# Varying a helical minibinder against a cupin domain

Our target was a cupin type-2 domain-containing protein: MIGMRIAGGLLAVATLTAATACSTSDQTTHAKGTTAATASPAAMASSRPTETLKPLLQQALPNVKGKTFTSAIVDFPPNASALPHRHGKAFVYAYVLEGTVRSKLDDKPVTTYHQGENWVEQPGAHHVLTENVSSTKPAKLLVVFVSNTGDKLKVDDPKS

We started from this 86-residue minibinder: QSEEDAEEFMRILYNIIYLLMEAGRTGDVRKARRLIRPYMEALEKQAADAEDEENRQGILRIIQFVKDFLKIEAKRARKARAAAAQ

Let's get to know the site. The target offered a sheet of largely hydrophobic side chains, including F69, F91, Y93, Y95 and L142, along with a loop running from L61 to V64 and a more polar stretch around N118. The binder met this surface mainly with helices 1 and 3.

Nothing here was measured; both the structures and the effects on binding were computed. Each variant was compared with the best design so far, which we'll call the reference.

## F69R

With F69R in binder helix 3, the predicted interaction with the target was undermined. The phenylalanine had rested against target Y93, Y95 and L142, whereas the arginine variant could not be placed reliably. A charge was probably hard to accommodate among these rings and hydrocarbon chains.

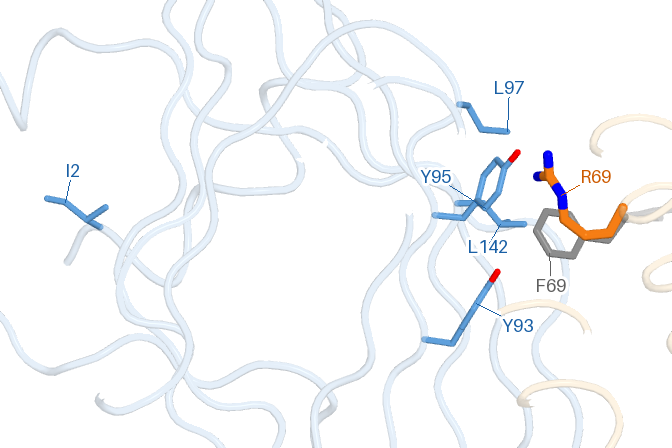
F69R beside target Y93, Y95 and L142, with the old side chain in gray, the new one in orange and target residues in blue. Dashes in these pictures mark polar contacts in a single prediction; some don't hold up in repeat predictions, and the text doesn't count them.

## A6W

We evaluated A6W, in helix 1, and it hurt predicted binding. Alanine had sat against V64 in the target loop. No dependable pose emerged with tryptophan, whose double ring may have been too much for a space that suited a methyl group.

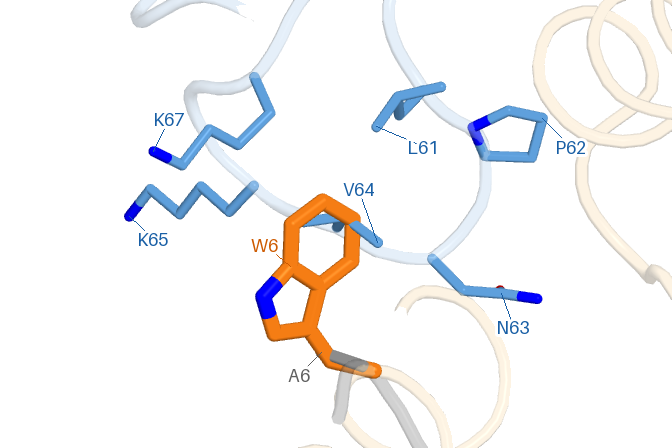
A6W laid onto the earlier pose, near target L61, P62, N63 and V64.

## G58H

Checked computationally, G58H looked like a downgrade. This helix 3 glycine had only grazed target Q59 and P62, and with histidine the binder's position became uncertain. A light contact need not mean spare room, and the ring may have crowded the loop.

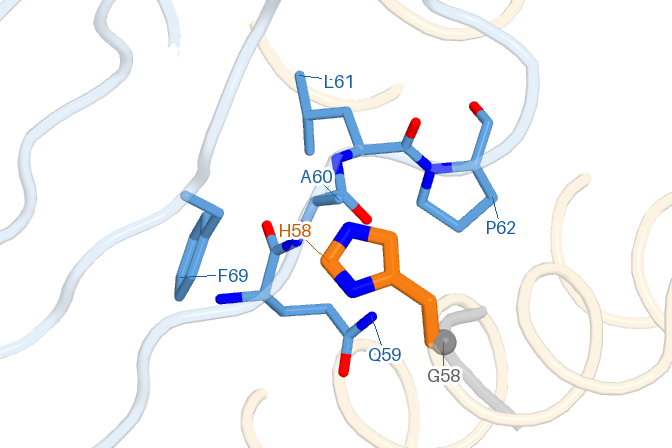
G58H superimposed on the earlier pose, with target Q59 through P62 and F69.

## A6V

The modelled interface of A6V was worse than that of the reference. Where alanine had touched target V64, valine gave no trustworthy arrangement to inspect. Since both valine and tryptophan fared worse, the position seemed to tolerate little added bulk.

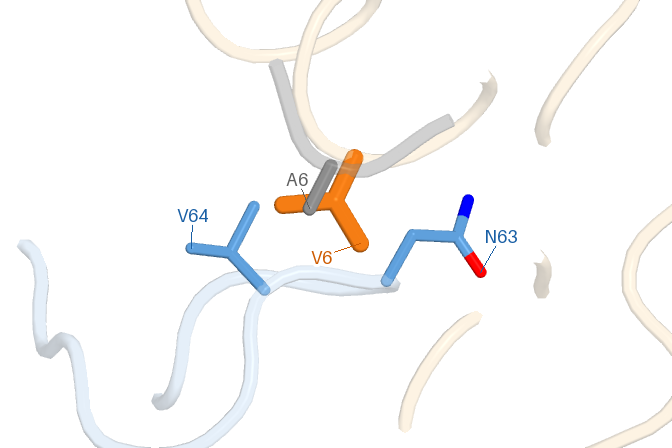
A6V overlaid on the earlier pose, next to target N63 and V64.

## G24I

Once G24I was made, the computed interaction weakened. The glycine, in helix 1, had lain just within reach of target Y95, G116 and N118. The variant's placement was unresolved, but a branched side chain could have kept the helix from approaching those strands.

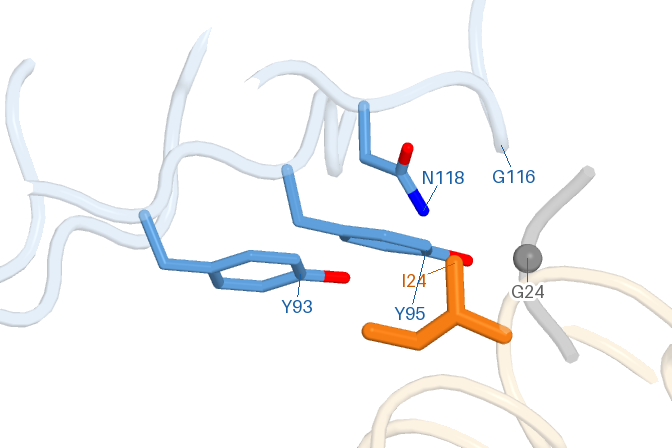
G24I among target Y93, Y95, G116 and N118.

## F9V

When we evaluated F9V, predicted binding suffered. From helix 1, the phenylalanine had spanned target L61, P62 and V64. Valine yielded no reliable complex, plausibly because it was too short to cover the loop as the broad ring had.

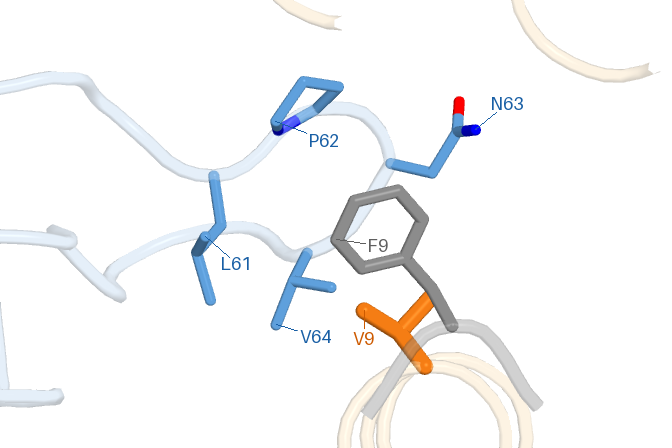
F9V laid onto the earlier pose, alongside target L61 through V64.

## G58L

In silico, G58L looked like a step down. Glycine's glancing approach to target Q59 and P62 gave way to an uncertain pose. Histidine and leucine differ considerably in polarity, so their shared bulk was the simpler explanation.

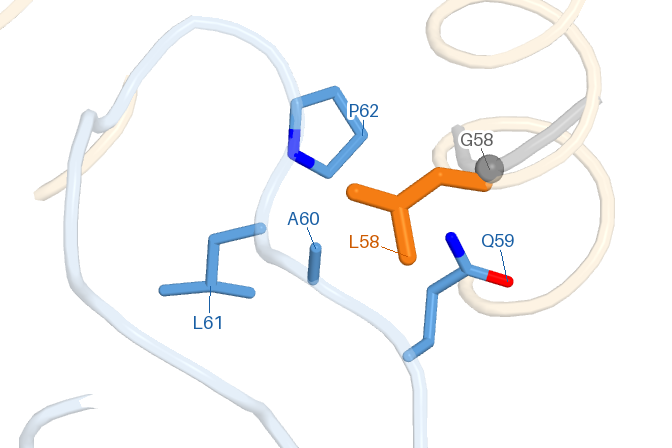
G58L superimposed on the earlier pose, facing target Q59, A60, L61 and P62.

## M10S

For M10S, the predicted interface fell below that of the reference. This helix 1 methionine had nestled against target L61 and V64, and the serine variant could not be positioned with confidence. A short, polar side chain presumably left those hydrophobic residues less well covered.

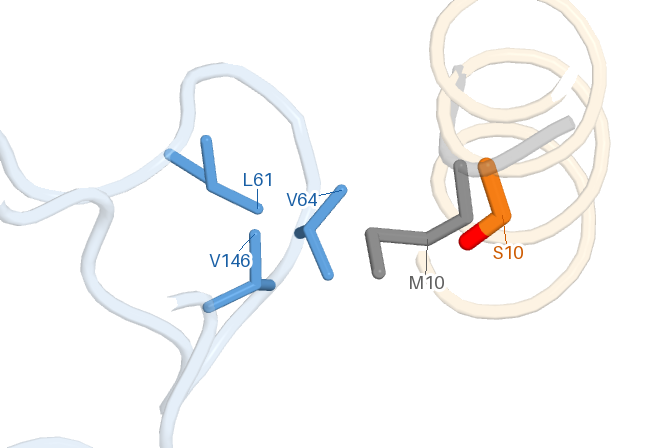
M10S overlaid on the earlier pose, with target L61, V64 and V146.

## F65Y

With F65Y in place, the interaction was predicted to weaken. The helix 3 phenylalanine had fitted against target F69, S71, L142 and V144. Tyrosine adds only a hydroxyl, yet no convincing pose resulted. That group may have lacked room, or a suitably placed hydrogen-bond partner, in this mostly nonpolar patch.

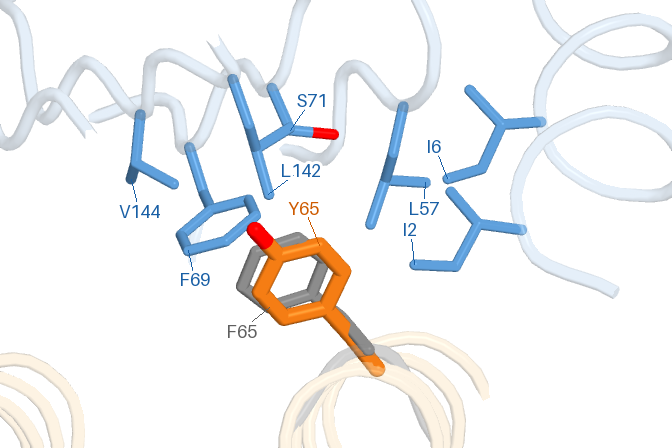
F65Y laid onto the earlier pose, amid target L57, F69, S71, L142 and V144.

## L20F

We evaluated L20F, and it greatly helped predicted binding. Leucine, in helix 1, had hardly reached target Y93 and N118. Phenylalanine packed against Y93, and its backbone formed a hydrogen bond to N118. Next door, binder M21 lost its own backbone hydrogen bond to N118 but gained contact with target V120.

The larger, flat ring probably filled space beside the tyrosine that leucine had left open. This variant became the reference.

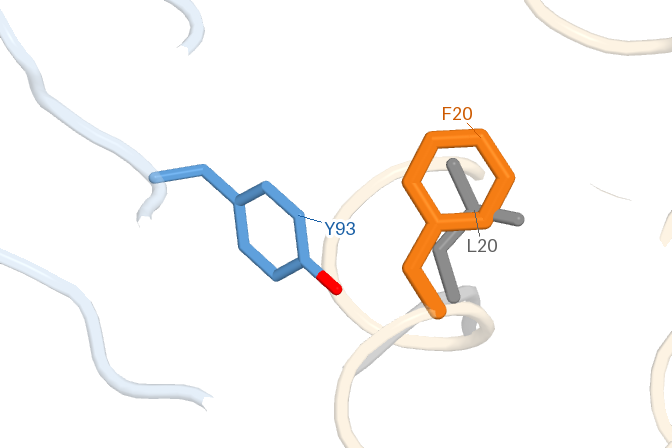
L20F beside target Y93, with the old binder laid onto the new pose.

## M21L

Checked computationally on top of L20F, M21L looked like a major upgrade. Leucine kept methionine's contacts with target Y93, N118, W119 and V120, and the backbone hydrogen bond from position 21 to N118 returned. Binder Y18 also gained a hydrogen bond to target Q122.

Why would the same neighbors prefer leucine? It is less flexible than methionine and may have seated the helix more precisely, although we cannot separate the packing from the hydrogen bonds. The reference now carried L20F and M21L.

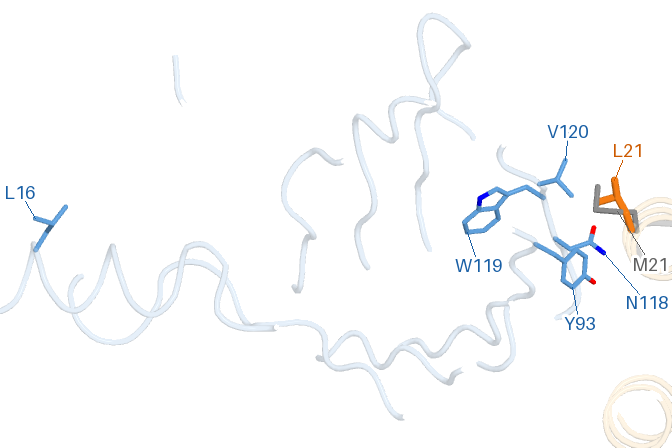
M21L with target Y93, N118, W119 and V120.

## L13A

The computed interface of L13A was far worse than that of the reference. This leucine had reached from the middle of helix 1 to target L61 and F69, linking loop and sheet. Alanine left the pose in doubt, and may have opened a hydrophobic gap.

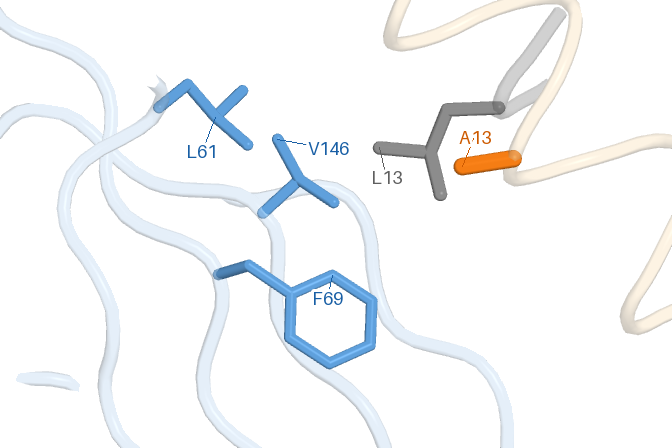
L13A near target L61, F69 and V146.

## F9I

Once F9I was made, the predicted interaction was severely undermined. In this reference, phenylalanine lay against target P62 and V64, while isoleucine merely brushed P62. Elsewhere, binder Y18 lost its hydrogen bond to target Q122, binder I62 lost contact with target P62, and binder F69 with target Y93.

Together with F9V, this suggested that hydrophobicity alone was insufficient. Both replacements lack the ring's reach, and both branch close to the backbone, which can be awkward in a helix.

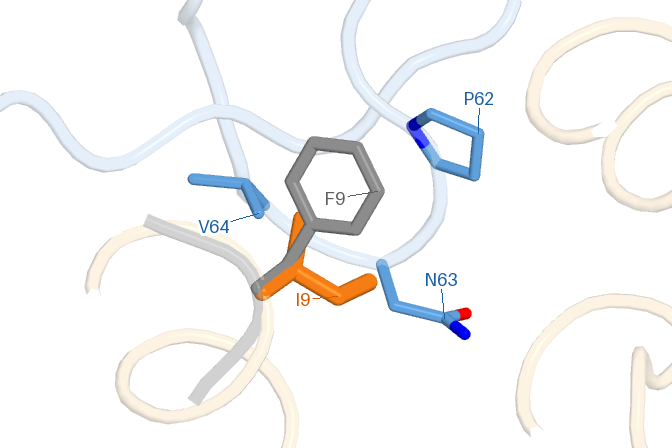
F9I by target P62, N63 and V64, with the old binder superimposed on the new pose.

## E73M

On evaluation, E73M helped predicted binding. Both glutamate and methionine leaned on target Y95 from helix 3, and the only other change was that binder I62 lost contact with target P62. The contacts therefore did not explain the gain, though an uncharged, hydrophobic side chain may have suited the tyrosine ring better. E73M joined the reference.

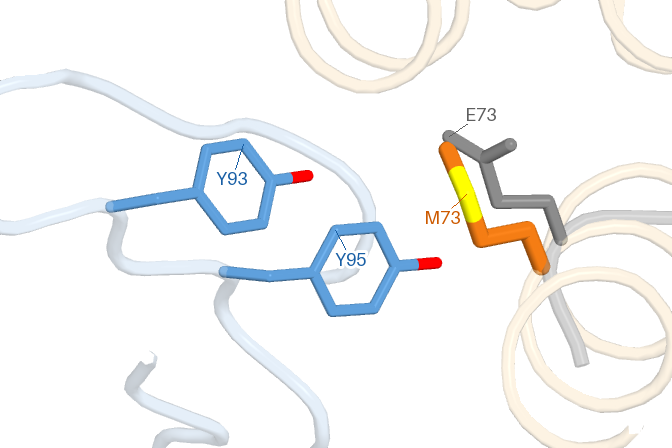
E73M alongside target Y93 and Y95.

## A80Q

In silico, A80Q looked like a wash. Alanine, late in helix 3, had scarcely met target Q115, and glutamine made a hydrogen bond to that residue's backbone. At the rim of an interface, such a bond may do little more than replace one with water. The substitution was not kept.

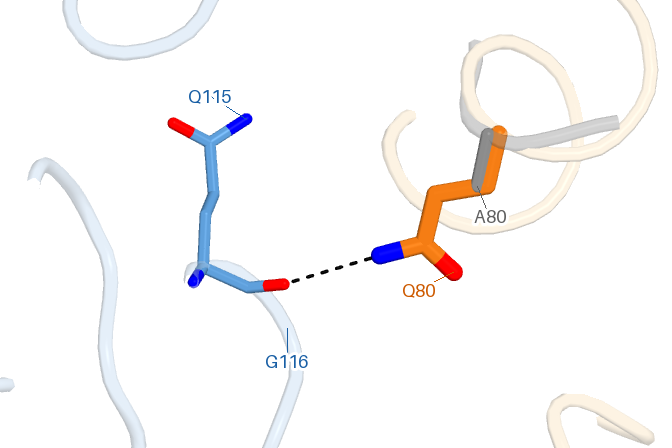
A80Q near target Q115 and G116, with the old binder overlaid on the new pose.

## I59T

The modelled interface of I59T was about equal to that of the reference. Isoleucine, in helix 3, had pressed against target P62, which threonine only skimmed. That contact apparently contributed little, and the reference stayed as it was.

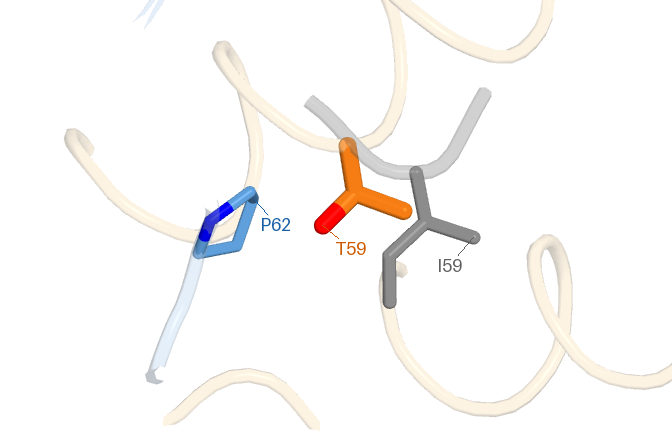
I59T next to target P62.

## L20F, M21L and E73M together

The best design carried these three substitutions, had a confidently modelled interface, and was predicted to bind far better than the start: QSEEDAEEFMRILYNIIYLFLEAGRTGDVRKARRLIRPYMEALEKQAADAEDEENRQGILRIIQFVKDFLKIMAKRARKARAAAAQ

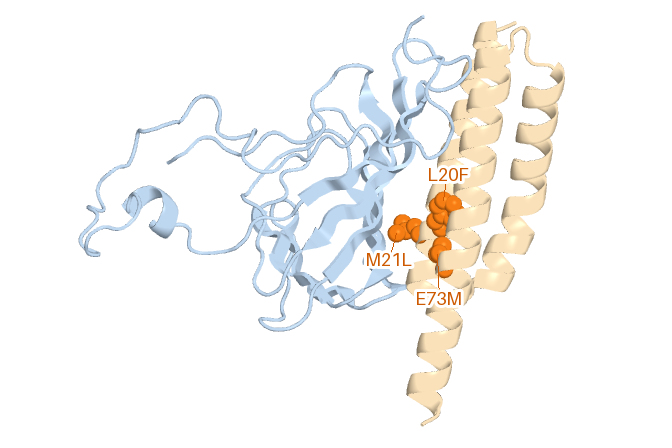
The whole final complex, with the target in pale blue, the binder in pale orange and the L20F, M21L and E73M side chains as orange spheres.

So what did this target want from a binder? The predictions favored close hydrophobic packing across both loop and sheet. At the target's L61 to V64 loop, that meant a small alanine at binder position 6, an aromatic ring at 9, and substantial nonpolar side chains at 10 and 13. On the sheet, they favored phenylalanine at binder positions 65 and 69. The largest predicted gains came around target Y93 and N118, from phenylalanine at 20 and leucine at 21, and methionine was preferred to glutamate at 73, beside target Y95.

The predictions argued against adding bulk at binder positions 6, 24 and 58, shrinking 9, 10 or 13, or putting a hydroxyl at 65 or an arginine at 69. They were largely indifferent to threonine at 59 and to an extra hydrogen bond from 80. Above all, they favored nonpolar side chains whose size and shape matched the space available.